Biochemist: The target is the uncharacterized protein MT1309 from Mycobacterium tuberculosis.

Its sequence is: AAIGLAVATAGTAGANTKDEAFIAQMESIGVTFSSPQVATQQAQLVCKKLASGETGTEIAEEVLSQTNLTTKQAAYFVVDATKAYCPQYASQLT

The starting nanobody is: QLQLVESGGGLVQAGGSMRLSCAASGTISDAIMGWHRQAPGKQRELVARIIAILTSYDDSVKGRFTISRDNTKNTVYLQMNSLKVEDTAVYYCAAATRPGRSLGDGFFTYWGQGTQVTVSS

Predicted complex (target, then binder):
């Protein structure tokens, strides 16, 4: 693709630009997903937990307890998922 | 072994401001950092927590206190504004490098010795 922030490669056909941008942001800090569908599902879980009243730090701690991510990776996963899929919660994270 | 040393406490009038510092003996860039406080006769309570760029606060201090950090100085700060007499406590800096099992305040495994904050009316 010749367009700005989100670049689709030949191997990523079918993902929308928002999903591609989120996945690229995560890959840039060493976080990968097994598929775009898994990435979207995990990001929506962040949004569901925020809607239920969990704080960003609580969600990041849960991610850290369930994964080998660093604190930076877990924190940016929460932030970037929120900005991409439920931006109404972004201001309460920092 | 991470060591934490708090400073900046003292006496302040209600409505005033104070900034606490927590100097760490090593890198804190991948650490979960927190400020806790313990008033006389009360249990120690979490005041603020920071994980990379994420922050959270106890409701009693939200909007008045700000946690921040400077990774180049291995230092965490607590800016306390609009101080109230009920903010009087010993303030502790704490750190954890992974969520896990801890014998003390659950999550945090490294603790400073504390700095006294006294808010006078």
């Amino acid at each position: 693709a010749a367009i700005g922030l989100a670049v689709a490669t030949a191997g990523t056909a079918g993902a929308n630009t928002k999903d591609e941008a989120f996945i690229a942001q995560m890959e840039s800090i060493g976080v990968t997903f097994s598929s775009p569908q898994v990435a979207t599902q995990q990001a929506q879980l962040v949004c569901k937990k925020l809607a239920s009243g969990e704080t960003g730090t609580e969600i990041a701690e849960e991610v850290l307890s369930q994964t080998n991510l660093t604190t930076k990776q877990a924190a940016y996963f929460v932030v970037d998922a929120t900005k991409a899929y439920c931006p109404q919660y972004a201001s309460q994270l920092t | 072994q991470l060591q934490l040393v708090e400073s900046g406490g003292g006496l302040v009038q209600a409505g005033g401001s104070m900034r606490l510092s927590c100097a760490a003996s090593g890198t804190i860039s991948d650490a979960i950092m927190g400020w806790h406080r313990q008033a006389p006769g009360k249990q120690r309570e979490l005041v603020a927590r920071i994980i990379a760029i994420l922050t959270s606060y106890d409701d009693s201090v939200k909007g008045r206190f700000t946690i921040s950090r400077d990774n180049t100085k291995n230092t965490v700060y607590l800016q306390m504004n609009s101080l109230k007499v009920e903010d009087t406590a010993v303030y502790y800096c704490a750190a954890a490098t992974r969520p896990g099992r801890s014998l003390g305040d659950g999550f945090f495994t490294y603790w400073g010795q504390g700095t006294q904050v006294t808010v006078s009316s």

Structural biologist: All the structures and binding effects we discuss are computed, not measured.

Biochemist: Numbering each chain sequentially, what does the nanobody mutant p.Asp30Gln/p.Ile32Leu/p.Thr55Ser do?

Structural biologist: It is predicted to bind more weakly than its parent, the best design so far. In CDR1, Gln30 keeps aspartate's hydrogen bonds to target Thr71 but not its packing, while residue 32 stays peripheral. In CDR2, Ser55 preserves a backbone hydrogen bond to target Leu93. Binder Arg49 and Ile51 stop packing against target Glu61, which may contribute.

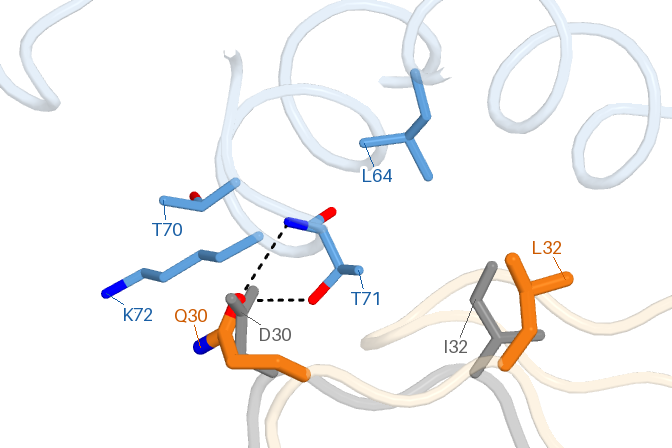
The p.Asp30Gln/p.Ile32Leu replacements near target Leu64 and Thr71, with old side chains gray, new ones orange and target residues blue. In every panel, a dashed line is a polar contact in that particular model; some don't hold up in repeat predictions, and the text doesn't count them.

Biochemist: And p.Arg49His/p.Ile53Arg/p.Thr55Gln/p.Arg98His?

Structural biologist: The calculation strongly disfavors it and finds no reliable pose. In the parent, Arg49 forms a salt bridge with target Glu61, Ile53 lies against target Tyr76 and Val79, and CDR3's Arg98 hydrogen-bonds to the target backbone at Leu64, Thr67 and Leu69. Disturbing all three is plausibly too much.

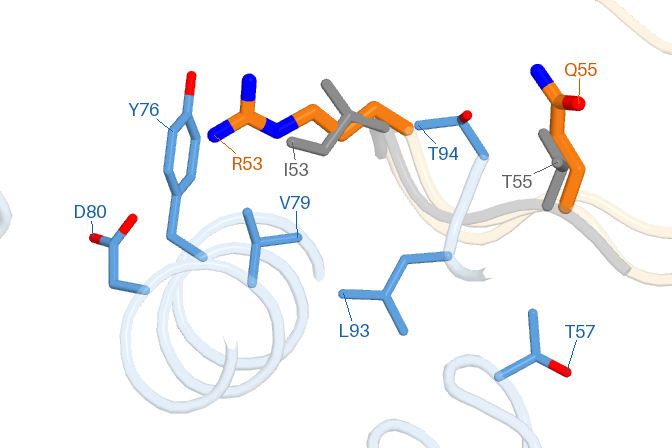
The p.Ile53Arg/p.Thr55Gln replacements with target Tyr76, Val79 and Leu93.

Biochemist: What about p.Asp30Thr/p.Phe107Arg?

Structural biologist: That pair is predicted to impair binding. In CDR3, Arg107 packs against target Glu61 as phenylalanine does and adds a salt bridge. However, Thr30 retains only a backbone hydrogen bond to target Thr71, and binder Ile51 loses its packing there. The added charge pair apparently does not compensate.

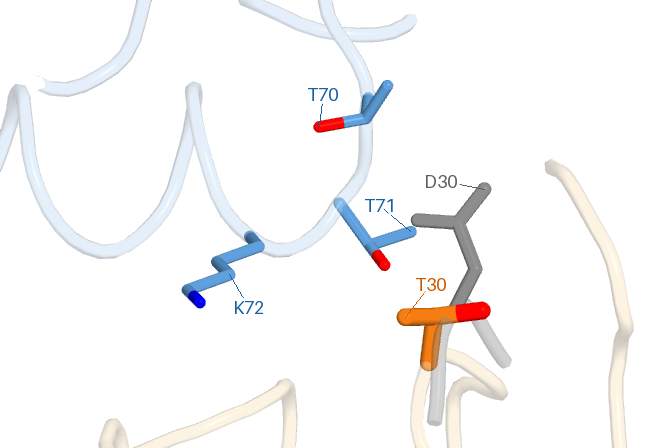
The p.Asp30Thr replacement beside target Thr70, Thr71 and Lys72.

Biochemist: How does p.Ser29Gln/p.Asp30Gln/p.Arg49Asp/p.Arg98Gly fare?

Structural biologist: It is predicted to bind far more weakly, with no trustworthy pose. Asp49 puts a negative charge where arginine pairs with target Glu61, and Gly98 has no side chain to reach the target backbone. Either could hurt, as could the CDR1 replacements near target Thr71.

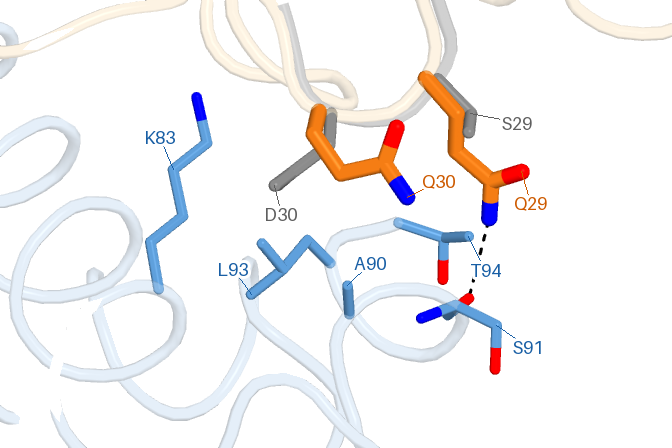
The p.Ser29Gln/p.Asp30Gln replacements with target Lys83, Ser91 and Leu93, the parent overlaid on the new pose.

Biochemist: And p.Asp30Asn/p.Pro99Ser/p.Leu103Val?

Structural biologist: This mutant is disfavored by the calculation and docks differently. Residue 30 moves from target Thr71 to Tyr76. In CDR3, residue 99 leaves target Leu64 and Ser65 for Lys72, which the previously unengaged residue 103 also meets. The rearrangement obscures individual effects.

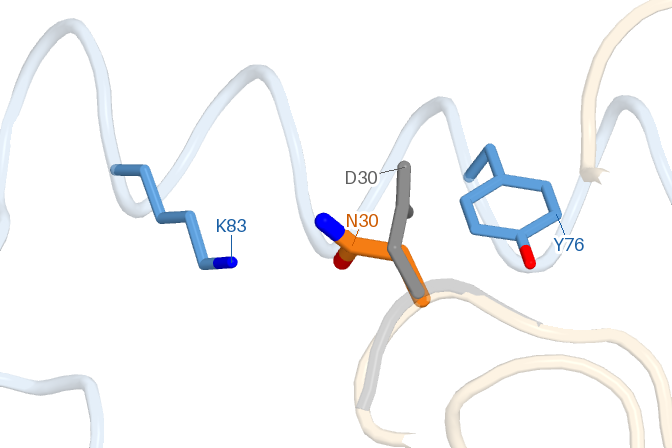
The p.Asp30Asn replacement with target Tyr76 and Lys83, the parent overlaid on the new pose.

Biochemist: What about p.Ala31Lys/p.Phe108Trp?

Structural biologist: It is predicted to bind more tightly and becomes the parent. The contacts do not explain why. Lys31 in CDR1 only grazes target Thr71, like alanine, and neither aromatic residue at CDR3 position 108 steadily touches the target. Binder Asp30 even loses its hydrogen bonds and packing with target Thr71, suggesting they are dispensable.

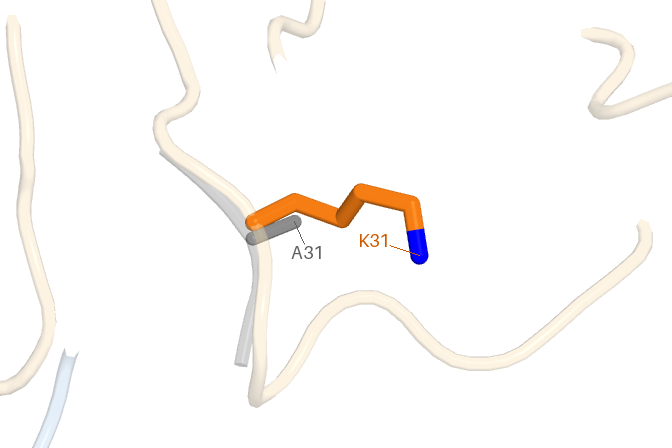
The p.Ala31Lys replacement, with no target residue near enough to draw.

Biochemist: What happens with p.Ser29Glu/p.Ile51Tyr/p.Arg98Leu/p.Arg101Thr?

Structural biologist: Predicted binding falls sharply, and no dependable pose emerges. The parent's Ile51 fits against Thr57 and Glu61 on a target helix, where tyrosine may be too bulky. Binder Leu98 also cannot reproduce arginine's side-chain hydrogen bonds.

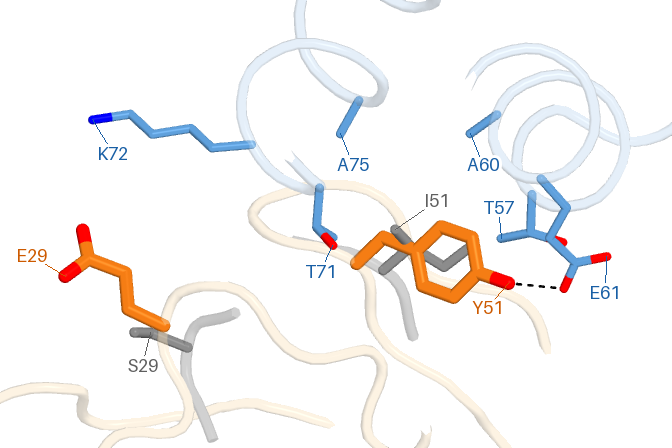
The p.Ser29Glu/p.Ile51Tyr replacements with target Thr57, Glu61 and Thr71.

Biochemist: And just p.Arg98Leu/p.Arg101Thr?

Structural biologist: Those two alone are predicted to impair binding greatly. Leu98 gives up the packing against target Leu64 and the hydrogen bonds to the target backbone, while binder Arg49 loses its salt bridge. Since the parent's Arg101 has no stable contact, I suspect the uncompensated loss at position 98.

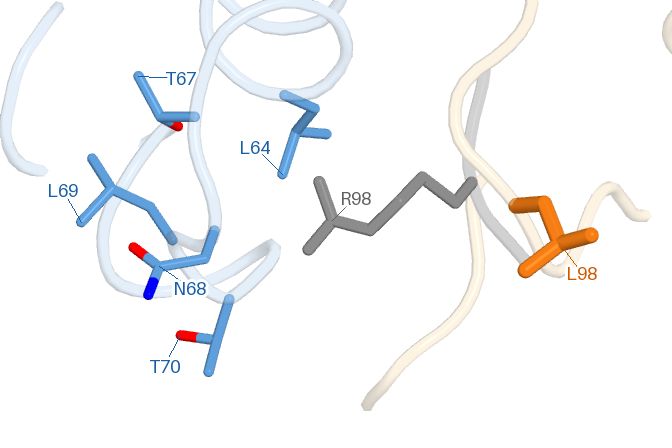
The p.Arg98Leu replacement with target Leu64, Thr67 and Leu69.

Biochemist: How about p.Asp30Asn/p.Leu54Ile/p.Pro99Arg?

Structural biologist: Weaker binding is predicted. In CDR2, Leu54 nestles among target Thr57, Ala75, Val78, Val79 and Leu93, a largely hydrophobic patch. Isoleucine, branching nearer the backbone, gains target Gly56 but misses Leu93. Binder Arg99 loses proline's packing against target Glu61 and Leu64, binder Asn30 stays marginal, and the Arg49 salt bridge disappears, so several causes are possible.

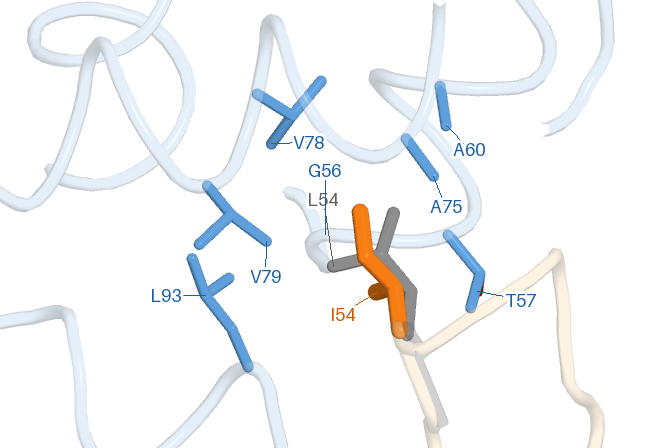
The p.Leu54Ile replacement among target Gly56, Val78 and Leu93.

Biochemist: And p.Ser56Leu/p.Pro99Arg/p.Arg101Gly/p.Phe107Tyr?

Structural biologist: It is heavily disfavored by the calculation. Leu56 in CDR2 still rests against target Thr55 and Thr57 but lacks serine's hydroxyl and loses the hydrogen bond to Thr57. In CDR3, Arg99 and Gly101 merely brush the target, while Tyr107 gains a hydrogen bond to target Glu61. Losing the serine bond and proline packing may outweigh that gain.

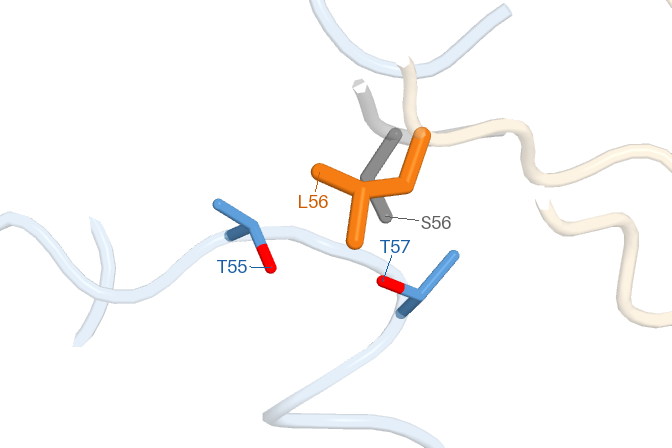
The p.Ser56Leu replacement beside target Thr55 and Thr57.

Biochemist: What does p.Ile32Arg/p.Arg101Thr do?

Structural biologist: Predicted binding is essentially unchanged, so the parent stays. Binder Arg32 turns a glancing contact with target Glu61 into packing and a salt bridge, while binder Thr101 hardly engages. Meanwhile, binder Arg98 loses its hydrogen bonds to the target backbone, so gains and losses may cancel.

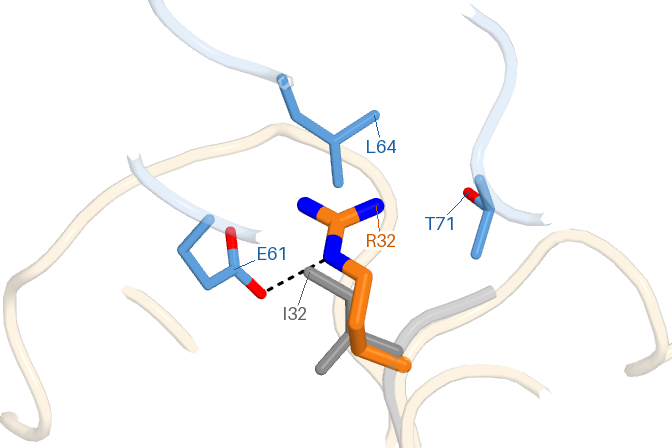
The p.Ile32Arg replacement with target Glu61, Leu64 and Thr71.

Biochemist: And p.Ile32Met/p.Leu54Lys?

Structural biologist: This mutant is predicted to bind more weakly, in a different pose. Its Met32 meets target Ser34, and its Lys54 finds no lasting partner. Burying a charge in leucine's hydrophobic patch would probably be costly.

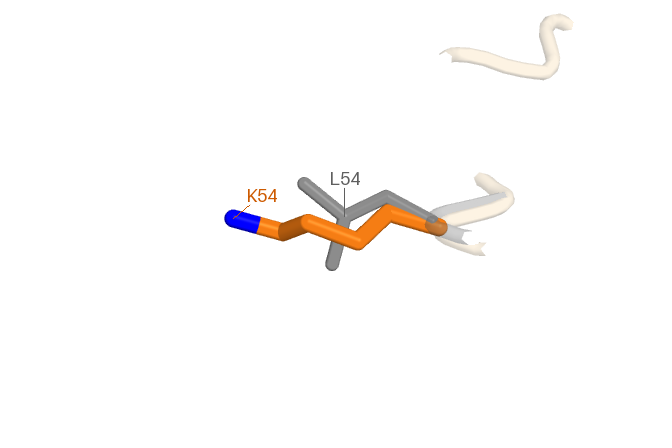
The p.Leu54Lys replacement, the parent overlaid on the new pose, with no target residue near enough to draw.

Biochemist: What about p.Ala52Phe/p.Phe107His?

Structural biologist: It is probably disfavored by the calculation. In CDR2, Phe52 lies against target Lys72, Ala75 and Tyr76, on a helix that alanine scarcely reaches. Binder His107 loses only a faint contact with target Glu61. These contacts offer no clear explanation.

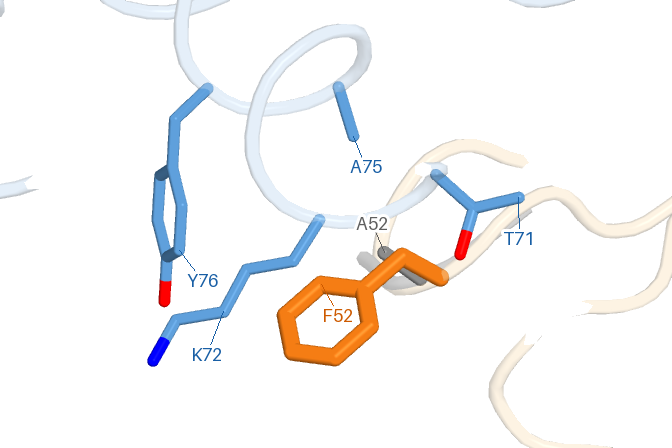
The p.Ala52Phe replacement with target Lys72, Ala75 and Tyr76.

Biochemist: How does p.Arg49His/p.Ile51Gln/p.Arg101Gln fare?

Structural biologist: Much weaker binding is predicted, without a credible pose. Histidine is shorter than arginine and mostly neutral, so binder position 49 probably cannot maintain its bonds to target Thr57 and Glu61. Binder Gln51 also puts a polar amide where isoleucine packs against those same residues.

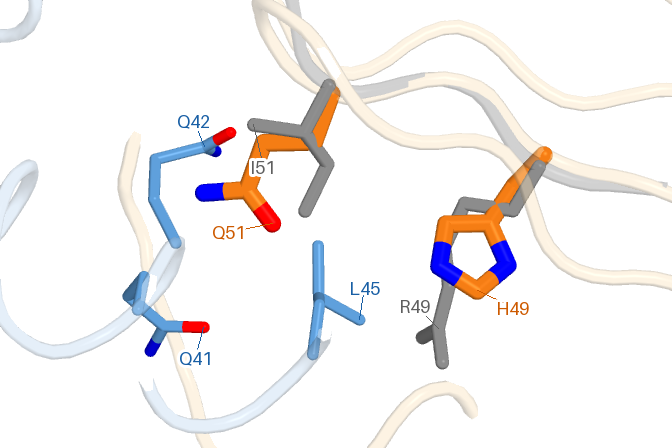
The p.Arg49His/p.Ile51Gln replacements with target Gln41, Gln42 and Leu45, the parent overlaid on the new pose.

Biochemist: And p.Ala52Asp/p.Gly106Pro/p.Thr109Tyr?

Structural biologist: These are predicted to improve binding, and all three carry forward. Binder Asp52 packs against target Lys72 and Ala75, which alanine only skims. Its charge may suit the lysine, though no salt bridge appears. Binder Ile51 trades target Glu61 for Thr71. CDR3 positions 106 and 109 still lack steady contacts, but proline might stiffen that loop, so the credit cannot be assigned.

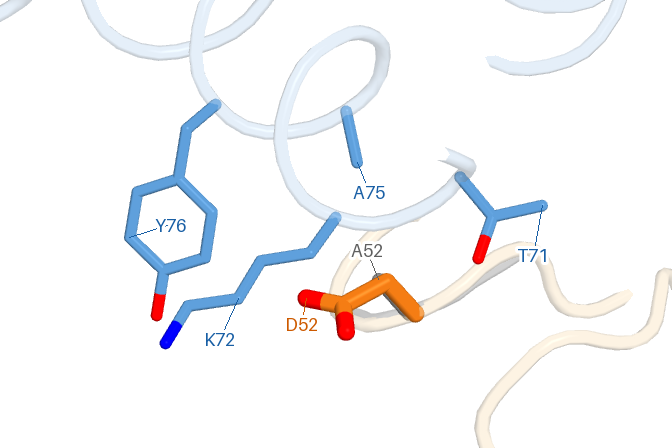
The p.Ala52Asp replacement with target Thr71, Lys72 and Ala75.

Biochemist: What about p.Asp52Ala/p.Ile53Val/p.Pro106Gly/p.Tyr109Thr?

Structural biologist: Predicted binding is probably weaker. This reverses the three replacements just adopted, loosening residue 52's contact with target Lys72 and Ala75. The binder's smaller Val53 keeps target Tyr76 but exchanges Val79 for Thr94. The reversions alone could account for the result.

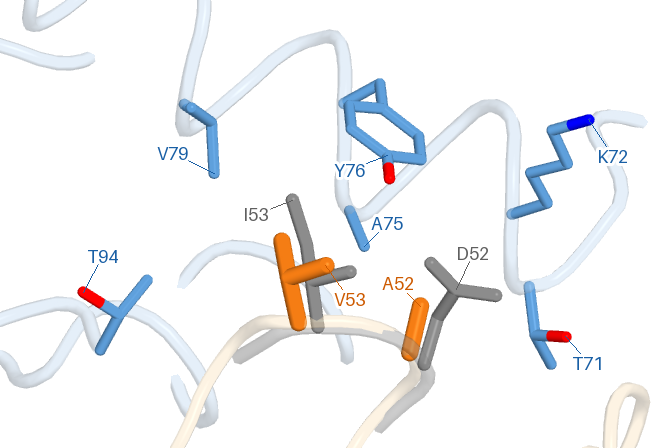
The p.Asp52Ala/p.Ile53Val replacements with target Lys72, Tyr76, Val79 and Thr94.

Biochemist: And p.Asp52Trp/p.Leu54Ile?

Structural biologist: The calculation disfavors it, with some doubt. Binder Trp52 keeps aspartate's contacts and adds packing and a hydrogen bond with target Tyr76, while binder Ile54 again misses target Leu93. The extra aromatic surface may not repay the lost charge or leucine's fit.

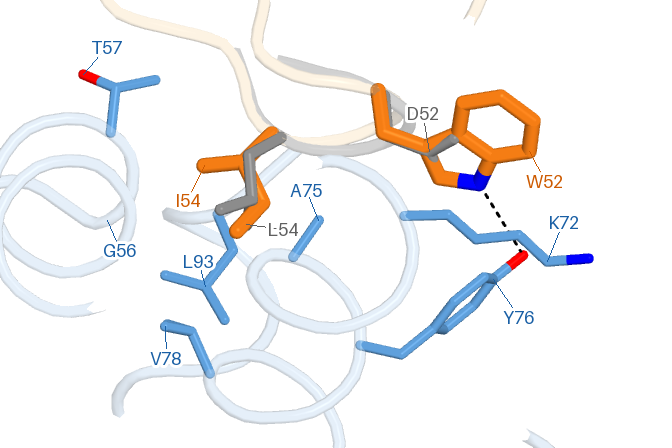
The p.Asp52Trp/p.Leu54Ile replacements with target Lys72, Tyr76 and Leu93.

Biochemist: What happens with p.Arg98Thr/p.Pro99Arg/p.Ser102Asn/p.Phe107Tyr?

Structural biologist: This CDR3 mutant is predicted to bind more tightly and becomes the parent. Thr98 gives up arginine's hydrogen bonds but stays against target Leu64. Arg99 leaves proline's site on the target helix to lie against target Asn68 and hydrogen-bond to the Leu69 backbone, apparently inheriting Arg98's role. Binder Tyr107 adds a hydrogen bond to target Glu61, binder Ser29 gains a backbone hydrogen bond to target Thr71, and residue 102 remains unengaged. Earlier Arg99 mutants retain Arg98 and are disfavored, so the neighboring replacements may depend on each other.

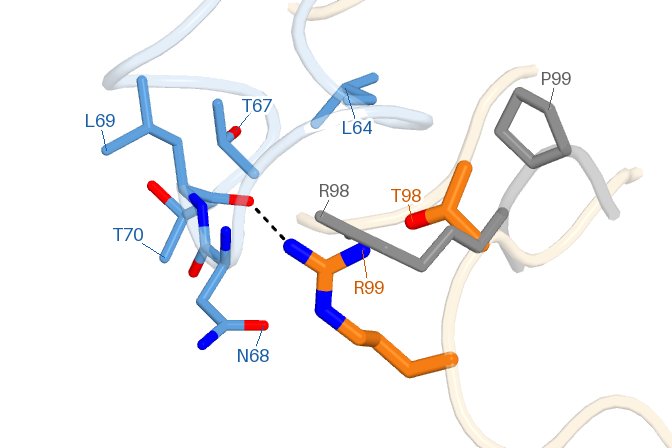
The p.Arg98Thr/p.Pro99Arg replacements with target Leu64, Asn68 and Leu69, the previous parent overlaid on the new pose.

Biochemist: And p.Asp52Gln/p.Leu54Ile/p.Arg99Glu?

Structural biologist: It probably impairs predicted binding, and the pose shifts. Binder Glu99 loses the contacts with target Asn68 and Leu69, plausibly because a carboxylate cannot donate hydrogen bonds to backbone carbonyls. Binder Gln52 slides from target Lys72 and Ala75 to Tyr76 and Val79, binder Ile54 misses target Leu93, and binder Arg49 loses its salt bridge.

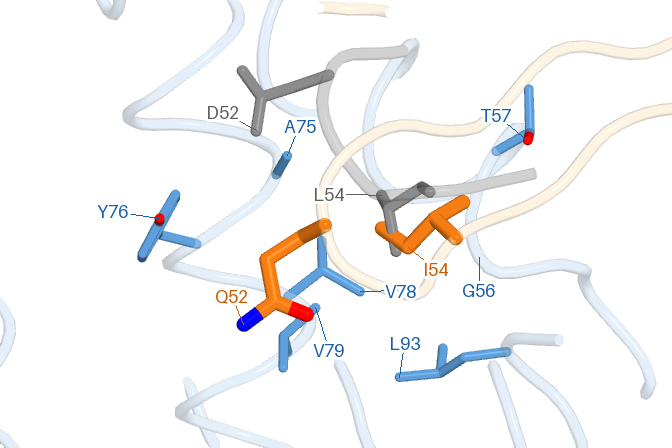
The p.Asp52Gln/p.Leu54Ile replacements with target Tyr76, Val79 and Leu93.

Biochemist: Which design comes out best overall?

Structural biologist: The one carrying p.Ala31Lys/p.Ala52Asp/p.Arg98Thr/p.Pro99Arg/p.Ser102Asn/p.Gly106Pro/p.Phe107Tyr/p.Phe108Trp/p.Thr109Tyr. It is predicted to bind far more tightly than the starting nanobody, with a confidently modelled interface.

Its sequence is: QLQLVESGGGLVQAGGSMRLSCAASGTISDKIMGWHRQAPGKQRELVARIIDILTSYDDSVKGRFTISRDNTKNTVYLQMNSLKVEDTAVYYCAAATTRGRNLGDPYWYYWGQGTQVTVSS

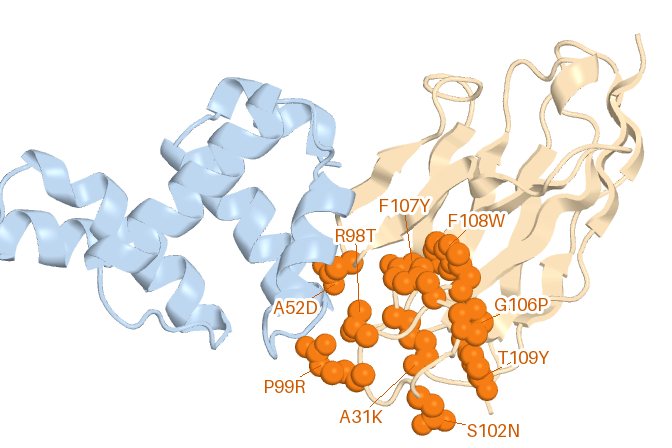
The whole final complex, with the target pale blue, the binder pale orange and side chains that differ from the start as orange spheres.

Biochemist: So what does this target want from a binder?

Structural biologist: The predictions favor a hydrophobic CDR2 core: Ile51 against target Thr57 and Thr71, Ile53 against target Tyr76 and Val79, and Leu54 reaching target Ala75, Val78 and Leu93. Around it they favor polar partners, with binder Arg49 and Tyr107 at target Glu61, binder Ser56 at target Thr57, and the small, acidic Asp52 beside target Lys72. They also favor a CDR3 arginine that reaches the target backbone around Leu69, from position 98 or, in the best design, from 99 beside Thr98.

Mutants that replace binder Arg49, Ile51, Leu54 or Ser56, put a large aromatic residue at 52, or drop that CDR3 arginine without a substitute are disfavored, with varying certainty. Because every mutant combines replacements, these preferences remain inferences, and additional contacts alone do not guarantee tighter predicted binding.